Q: The target is a lytic transglycosylase domain-containing protein from Acidithiobacillaceae, possibly just one domain of it: MIPLPVCETAAAIYYHEPVIILRAIAKVEGGWRGARVQDANGTADHGLMQINSVWRPVLHREGWRMHSVQWHDCASTFVGAWILRQELNQAHNFWLGVAWYQSRNPVYGVPFAHKVYRAAQEITDGSKR

The starting nanobody, numbered sequentially along its chain, is: QVQLQESGGGLVQPGGSLTLSCAASGYTFSDYIMGWFRQAPGKENEGVAAISSDGSRTTYADSVKGRFTISRDNAKDTVYLRMNSLKPEDTAIYYCASLRYRHGRGEITYYWGQGTQVTVSS

A model of the two together, with the target as the first chain:
Amino acid sequence: MIPLPVCETAAAIYYHEPVIILRAIAKVEGGWRGARVQDANGTADHGLMQINSVWRPVLHREGWRMHSVQWHDCASTFVGAWILRQELNQAHNFWLGVAWYQSRNPVYGVPFAHKVYRAAQEITDGSKR
Amino acid sequence: QVQLQESGGGLVQPGGSLTLSCAASGYTFSDYIMGWFRQAPGKENEGVAAISSDGSRTTYADSVKGRFTISRDNAKDTVYLRMNSLKPEDTAIYYCASLRYRHGRGEITYYWGQGTQVTVSS
């Protein structure tokens, strides 16, 4: 089993993302290995990074099985980082891209981005002790 | 067969310096992200530093920024960690690790070494 810090660091380097943001997203999502959390709209969120089932067809084209994303933290981390990179590239604004990781609807995405910002601050403040 | 061999650990006084090396063999080193990770007694594994396959991007744990420098030499299949201003909190077993992700194939390949002990005594 690959240690989570190795996965986070590698995904951050590979996708040109701040490692602290990947850690913050995981914290805000509240996912865990094996998680499958039903959403109100009939979809479900999977694994550590809470990858929504809407991504299943796209992930299959990219060589990923949702089972791996659900049960393997490294797969969840790389897929989450890849999704974030897609949103960052389209949003042309970092925090809008983070919001879009959750939702293009600002009712849901903007509060998410605020939570990620706060979580990143908490992680950073804790590591400086 | 794949091998990662760390070296350069030892006992050092606070404020001192060490340089760790990790020699790789048995695979195409230049395709892999390299990193240094550490584990202190009773603590979880912590990412210390990592460097992209071509050396163009690095990242550091906040606790080591400004004191540690990661580098790599793809001609020698070796990654380095220069550690300055060492503190007792840096005492740990340091591991080098190698990871390649093949986008479009869902493949993650990972190797890690046996570790080298760094002890910073007060």
């Amino acid at each position: 089993m690959i240690p989570l810090p190795v996965c986070e660091t590698a995904a951050a380097i590979y996708y040109h993302e701040p490692v602290i943001i990947l850690r913050a997203i995981a914290k805000v999502e509240g996912g865990w290995r094996g998680a499958r959390v039903q959403d109100a709209n009939g979809t479900a969120d999977h694994g550590l990074m809470q990858i929504n089932s809407v991504w299943r067809p796209v992930l299959h084209r990219e060589g990923w099985r949702m089972h791996s994303v659900q049960w393997h933290d490294c797969a969840s981390t790389f897929v989450g980082a890849w999704i974030l990179r897609q949103e960052l590239n389209q949003a042309h604004n970092f925090w809008l891209g983070v919001a879009w990781y959750q939702s293009r609807n600002p009712v849901y995405g903007v509060p998410f981005a605020h939570k990620v910002y706060r979580a990143a601050q908490e992680i950073t403040d804790g590591s400086k002790r | 067969q794949v091998q990662l061999q760390e070296s350069g650990g030892g006992l050092v006084q606070p404020g001192g310096s060490l340089t760790l090396s990790c020699a790789a063999s048995g695979y195409t080193f230049s395709d892999y992200i390299m990193g240094w990770f550490r584990q202190a007694p009773g603590k979880e594994n912590e990412g210390v530093a990592a460097i992209s396959s071509d050396g163009s991007r690095t990242t550091y744990a906040d606790s080591v920024k400004g004191r540690f420098t990661i580098s790599r030499d793809n001609a020698k299949d070796t990654v380095y960690l220069r550690m300055n201003s060492l503190k007792p909190e840096d005492t740990a077993i340091y591991y080098c690790a190698s990871l390649r992700y093949r986008h479009g194939r869902g493949e993650i390949t990972y190797y890690w070494g046996q570790g080298t002990q760094v002890t910073v005594s007060s």

A: Every structure and binding verdict here comes from computation, not experiment.

Q: The first step mutates the nanobody from A to L at position 50 and I to L at position 108. True or false: the variant is predicted to bind less tightly than the template, meaning the best design so far.

A: True, far less tightly. In the template, A50 in CDR2 rests on the target's T9, and I108 in CDR3 lies against its W64, C74 and F78. The variant has no reliable pose. Leucine adds bulk at one site and moves a branch at the other, and either could spoil the fit.

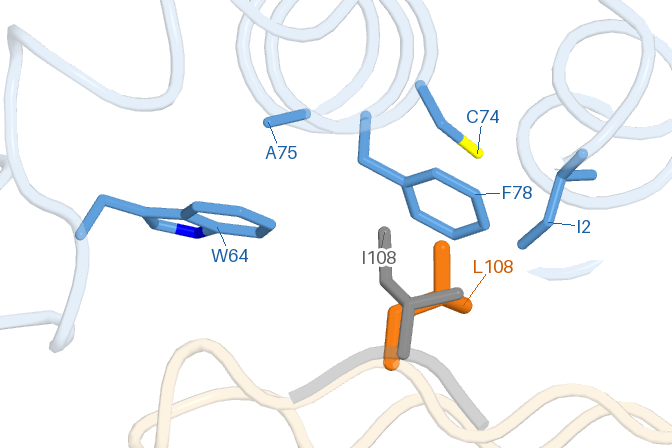
I to L at position 108 is shown near target W64, C74 and F78, with the old side chain gray, the new one orange and target residues blue. Each close-up shows one of several predicted models, with close polar atoms joined by dashes; the text goes by what most predictions agree on, which may be fewer bonds.

Q: Is predicted binding diminished by Y to F at position 101?

A: Yes, diminished. This CDR3 ring still meets the target's Y14, W64 and F78, but the hydrogen bonds to Y15 and W64 disappear, as do two contacts elsewhere. Phenylalanine lacks tyrosine's hydroxyl, which suggests that this site rewards a polar tip as well as an aromatic ring.

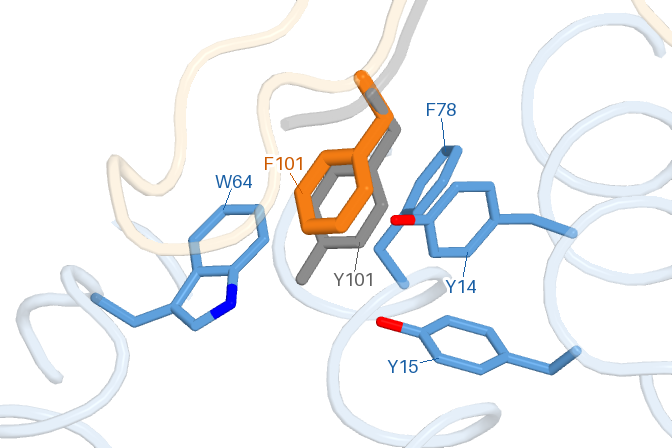
Y to F at position 101 is shown with target Y14, Y15, W64 and F78.

Q: Suppose someone combines Y to F at position 101 with I to K at position 108. Would that be an upgrade?

A: No, a large predicted downgrade, with no dependable pose. The phenylalanine costs less alone, so the lysine probably adds to the damage. It would bring a charge to where isoleucine covers the target's hydrophobic W64, C74 and F78.

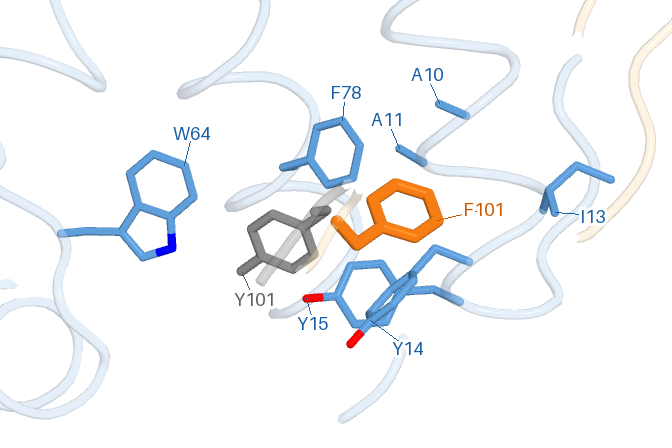
Y to F at position 101 is overlaid on the template's pose near target Y14, Y15, W64 and F78.

Q: Next come L to A at position 99 and G to E at position 104. True or false: predicted binding is weaker than the template's.

A: True, much weaker, and the variant cannot be placed with confidence. In the template's CDR3, L99 contacts the target's A10 and F78, while G104 forms a backbone-to-backbone hydrogen bond with its E62. Alanine might leave a gap, and glutamate might repel E62 or strain the loop, but the two effects cannot be separated.

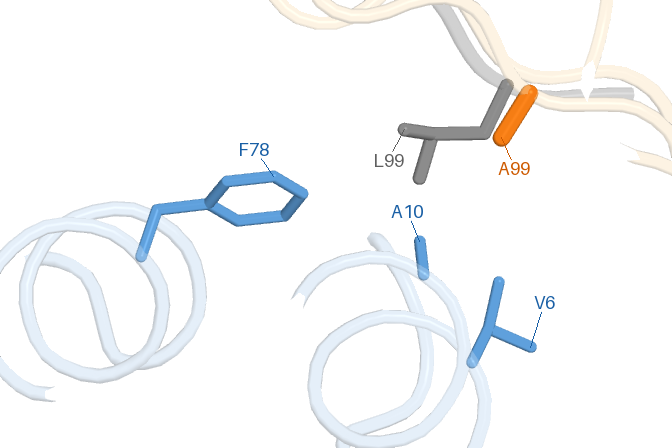
L to A at position 99 is shown with target V6, A10 and F78.

Q: Does G to S at position 106 diminish predicted binding?

A: No, it is about unchanged, so the template keeps glycine. This CDR3 residue only grazes the target's E62, G63 and W64, and serine grazes the last two. A small side chain here seems to have little to gain or disturb.

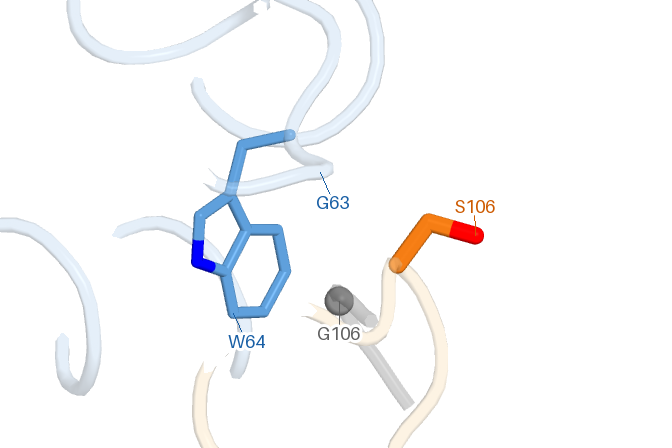
G to S at position 106 is shown with target G63 and W64.

Q: Would swapping I to V at position 33 be an upgrade?

A: Yes, a predicted upgrade, and it becomes the template. Valine in CDR1 keeps the target's I13 and Y14 but lets go of A10. Elsewhere, the binder's A50 reaches I13, its A97 reaches V6 and its Y101 gains a backbone hydrogen bond to Y14, although its R57 stops packing against I13. Trimming one carbon may let the neighbours settle closer to the target's helix.

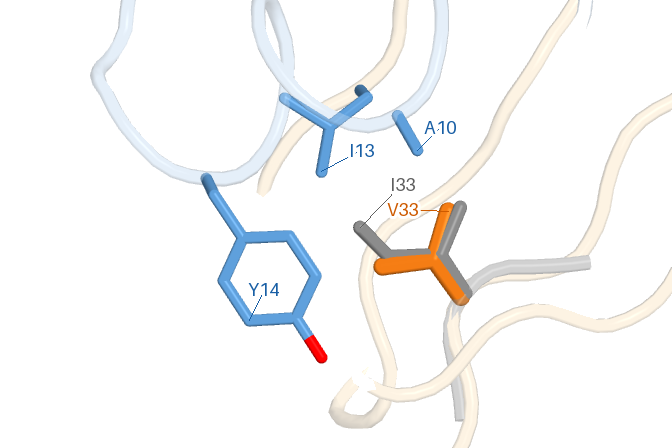
I to V at position 33 is shown with target A10, I13 and Y14.

Q: Take I to V at position 51 with T to M at position 59, both in CDR2. True or false: the variant is predicted to bind less tightly.

A: False; binding is roughly equal, and neither mutation is kept. Position 51 hardly reaches the target's I13 either way. Threonine 59 contacts only I13, whereas the longer methionine also spreads over T9, A12 and V19, and the binder's N45 picks up the target's P5. The contacts do not explain why this brings no gain.

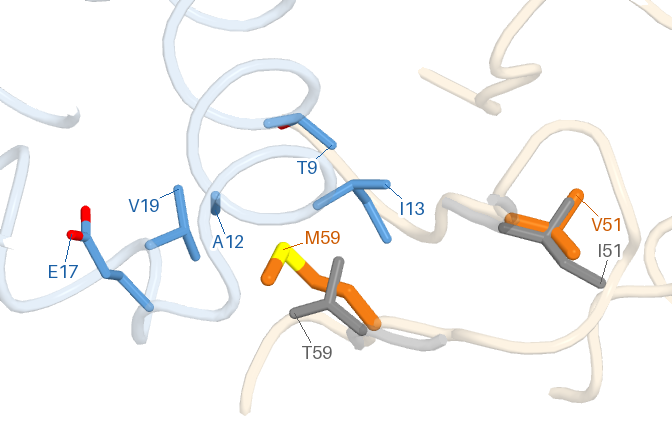
T to M at position 59 and I to V at position 51 are shown with target T9, A12, I13 and V19.

Q: Is predicted binding diminished by A to P at position 50 with S to L at position 52?

A: Yes, diminished. Proline adds the target's T9 to alanine's contact with I13, and leucine presses on I13 where serine only brushed it. The binder's R57 regains I13 too, but its V33 and T59 lose that residue, and its F37 loses the target's P5. The new CDR2 side chains may be displacing existing contacts.

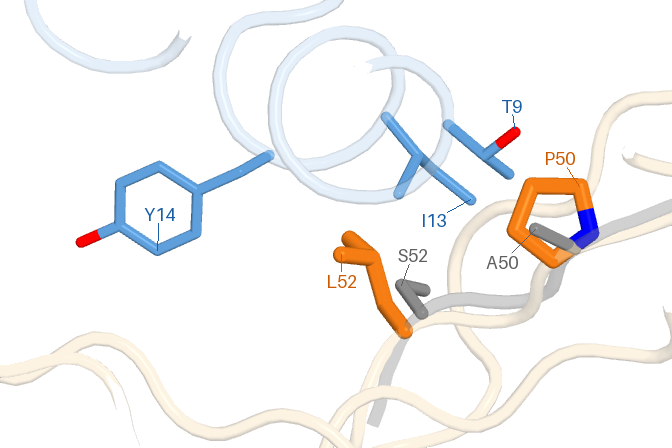
A to P at position 50 and S to L at position 52 are shown with target T9, I13 and Y14.

Q: Suppose someone puts in V to L at position 33 and I to L at position 108. Is that an upgrade?

A: No, a large predicted downgrade. L33 adds the target's A10 to I13 and Y14, but the binder's A50 loses I13. L108 keeps the target's W64, C74 and F78 while missing I2, which isoleucine reaches in this template. Leucine at 108 has now appeared in two steep drops, so shape may matter there, though it is accompanied by another mutation each time.

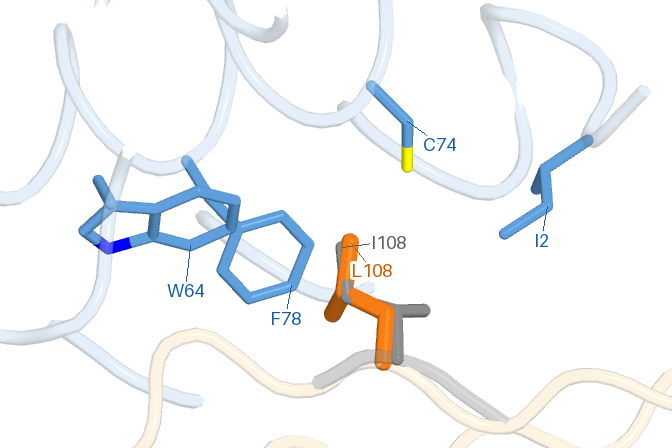
I to L at position 108 is shown with target I2, W64, C74 and F78.

Q: Now R to K at position 57 and L to W at position 99. True or false: predicted binding weakens.

A: True, sharply, leaving no trustworthy pose. The template's R57, in CDR2, hydrogen-bonds to the backbone of the target's I13 and leans on H16. Lysine keeps the charge but might not reproduce that geometry, while tryptophan may be too large for leucine's place against the target's A10 and F78.

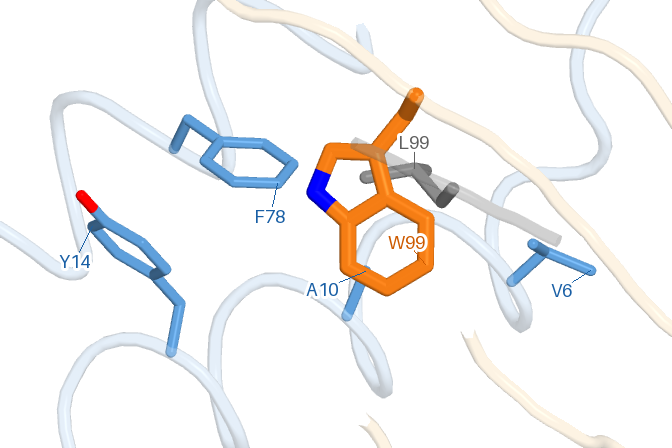
L to W at position 99 is shown with target V6, A10, Y14 and F78.

Q: Do T to I at position 59 and Y to R at position 110 diminish predicted binding?

A: Yes, greatly. I59 adds the target's A12 to I13. In CDR3, Y110 covers the target's I2, P3 and V6, whereas arginine contacts I2 and C74 instead. The binder's F37, A50 and I108 each lose a contact as well. Trading a ring for a charge on this nonpolar patch is a plausible cause, though this pair cannot establish it.

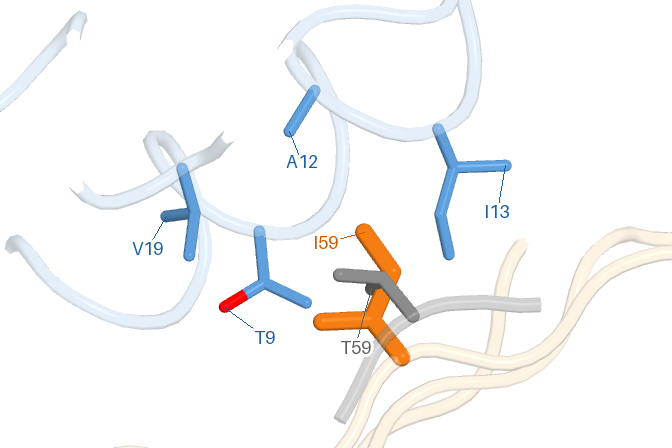
T to I at position 59 is shown with target T9, A12, I13 and V19.

Q: Would R to Q at position 57 with L to I at position 99 be an upgrade?

A: No, a predicted downgrade. Glutamine stays against the target's H16 and hydrogen-bonds to it, but gives up arginine's bond to the I13 backbone. Isoleucine keeps the target's A10 and trades F78 for V6. Either the backbone bond or the aromatic contact may be worth more than its replacement.

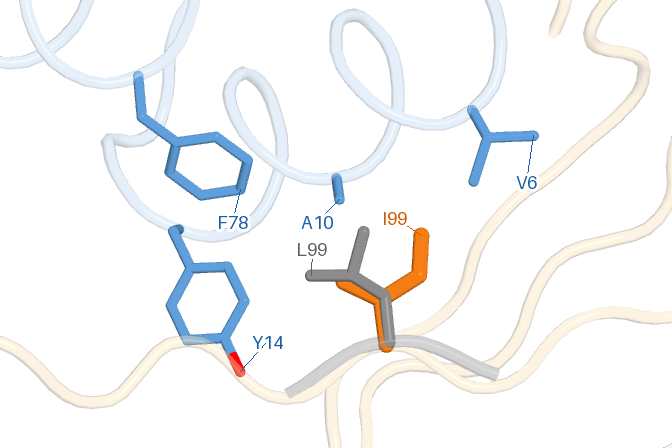
L to I at position 99 is shown with target V6, A10, Y14 and F78.

Q: Consider R to P at position 100 with I to H at position 108. True or false: the variant is predicted to bind less tightly.

A: True, by a wide margin, and its pose is uncertain. R100 only skims the target's Y14, but proline could distort CDR3 between the binder's L99 and Y101. Histidine would put a polar ring where isoleucine meets the target's I2, W64, C74 and F78. Either could be responsible.

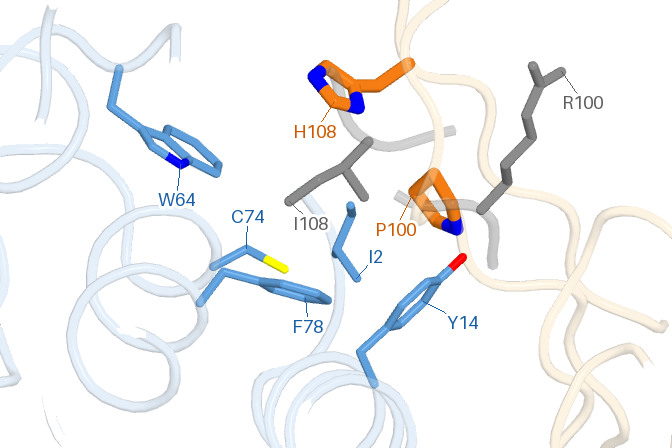
I to H at position 108 and R to P at position 100 are overlaid on the template's pose near target I2, Y14, W64 and F78.

Q: Is predicted binding diminished by G to L at position 106 with Y to W at position 110?

A: Yes, diminished. Unlike glycine, L106 sits firmly on the target's W64, A75 and V79, and the binder's H103 also gains contact and a backbone hydrogen bond with W64. However, the binder's Y101 loses both its packing and its hydrogen bond there, and its A50 loses I13. W110 keeps the target's I2 and P3 but misses V6. The new grip on W64 may come at the expense of a better one.

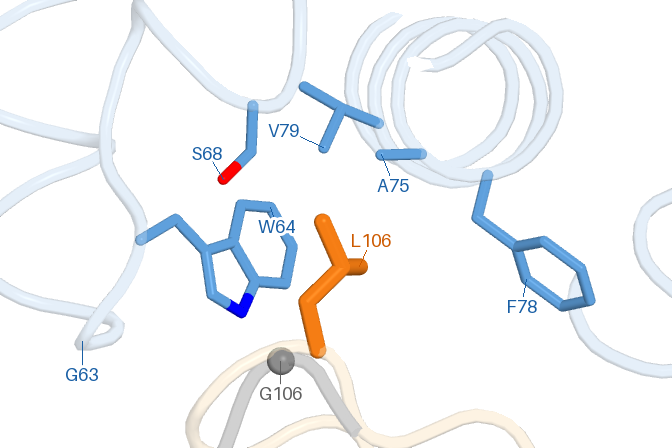
G to L at position 106 is shown with target W64, A75 and V79.

Q: Suppose someone swaps in S to A at position 52 and L to R at position 99. Would that be an upgrade?

A: No, a steep predicted downgrade, without a credible pose. S52 scarcely meets the target's I13, so arginine is the likelier culprit. It would push a long, charged side chain into leucine's nonpolar seat by the target's A10 and F78.

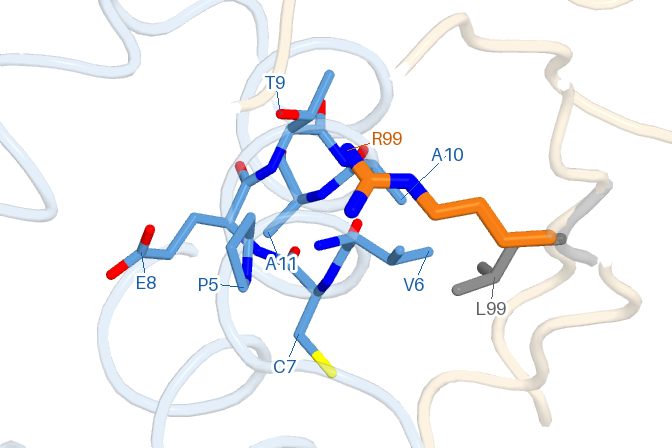
L to R at position 99 is overlaid on the template's pose near target V6, T9 and A10.

Q: What about Y to R at position 110 alone? True or false: predicted binding is weaker.

A: True, far weaker, and no pose is convincing. This mutation is therefore enough to cause a large drop without any change at position 59. The target's I2, P3 and V6 offer no charged side chain to partner arginine, and probably suit a flat ring better.

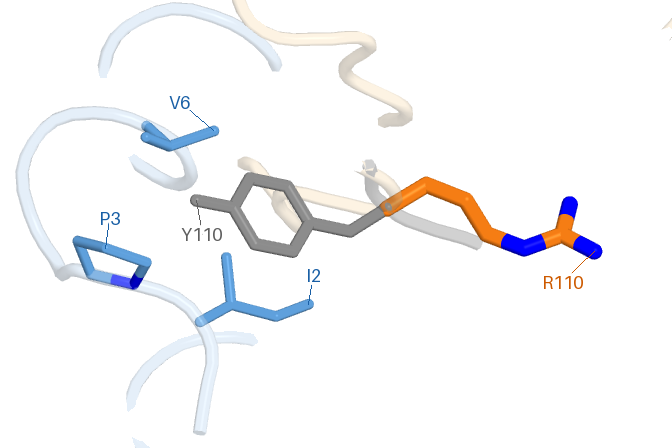
Y to R at position 110 is overlaid on the template's pose near target I2, P3 and V6.

Q: Do T to N at position 59 and Y to F at position 110 diminish predicted binding?

A: No, they enhance it, and both enter the template. Asparagine keeps the target's I13, adds V19 and hydrogen-bonds to the T9 backbone. Phenylalanine covers I2, P3 and V6 just as tyrosine does, so the hydroxyl seems dispensable. The binder's V33 gains A10, its F37 trades P5 and T9 for P3, and its G104 loses the backbone bond to E62. The new hydrogen bond may help, but neither mutation can be credited alone.

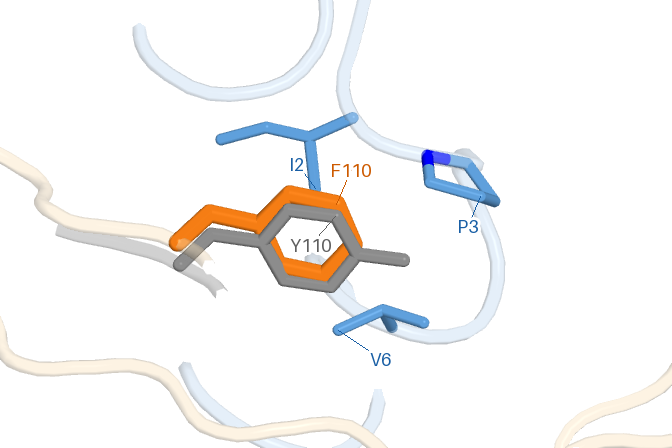
Y to F at position 110 is shown with target I2, P3 and V6.

Q: Would R to Y at position 100 be an upgrade?

A: No, more of a wash in the prediction, so arginine stays. Both side chains merely brush the target's Y14, which may explain the indifference. The binder's Y101 loses its hydrogen bond to Y15 at no evident cost.

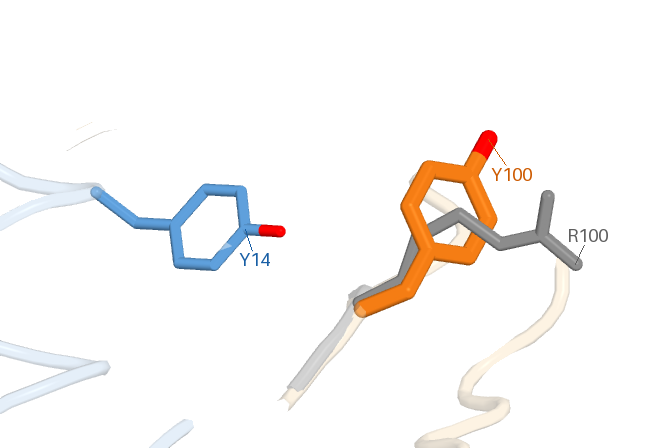
R to Y at position 100 is shown with target Y14.

Q: Which design comes out best overall?

A: The one carrying I to V at position 33, T to N at position 59 and Y to F at position 110. It is predicted to bind far better than the start, with moderate confidence in its interface: QVQLQESGGGLVQPGGSLTLSCAASGYTFSDYVMGWFRQAPGKENEGVAAISSDGSRTNYADSVKGRFTISRDNAKDTVYLRMNSLKPEDTAIYYCASLRYRHGRGEITFYWGQGTQVTVSS

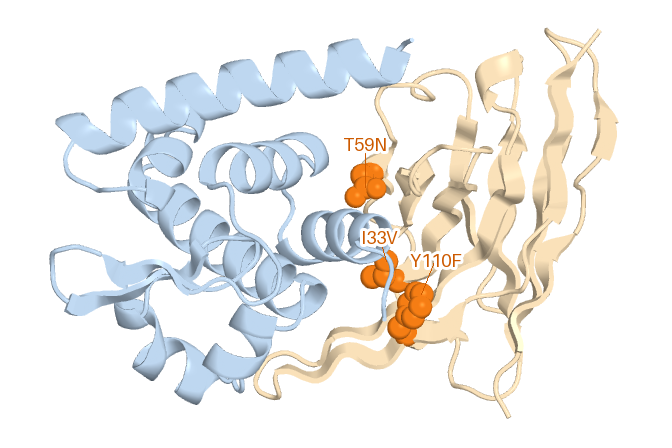
The final complex has the target in pale blue, the binder in pale orange and the side chains that differ from the start as orange spheres.

Q: What does this target want from a binder?

A: The predictions favor well-fitted hydrophobic side chains backed by a few hydrogen bonds. In CDR3, the binder's L99 and I108 cover the target's F78 and its surroundings, and Y101 supplies a ring and a hydroxyl by Y14, Y15 and W64. H103 hydrogen-bonds to the target's E62. Position 110 suits a six-membered aromatic ring over the target's I2, P3 and V6, with the framework's F37 alongside.

Around the target's I13, the predictions favor compact binder residues, V33 and A50, with R57 and N59 hydrogen-bonding to the target's backbone. Binder positions 100 and 106 tolerate tyrosine and serine respectively, without benefit.

The clearest things to avoid are arginine at 110 and removing the hydroxyl at 101. Every variant altering L99 or I108 also fares worse in the predictions, though always with a second mutation present. Added bulk deserves caution, since it often makes new contacts while established ones disappear.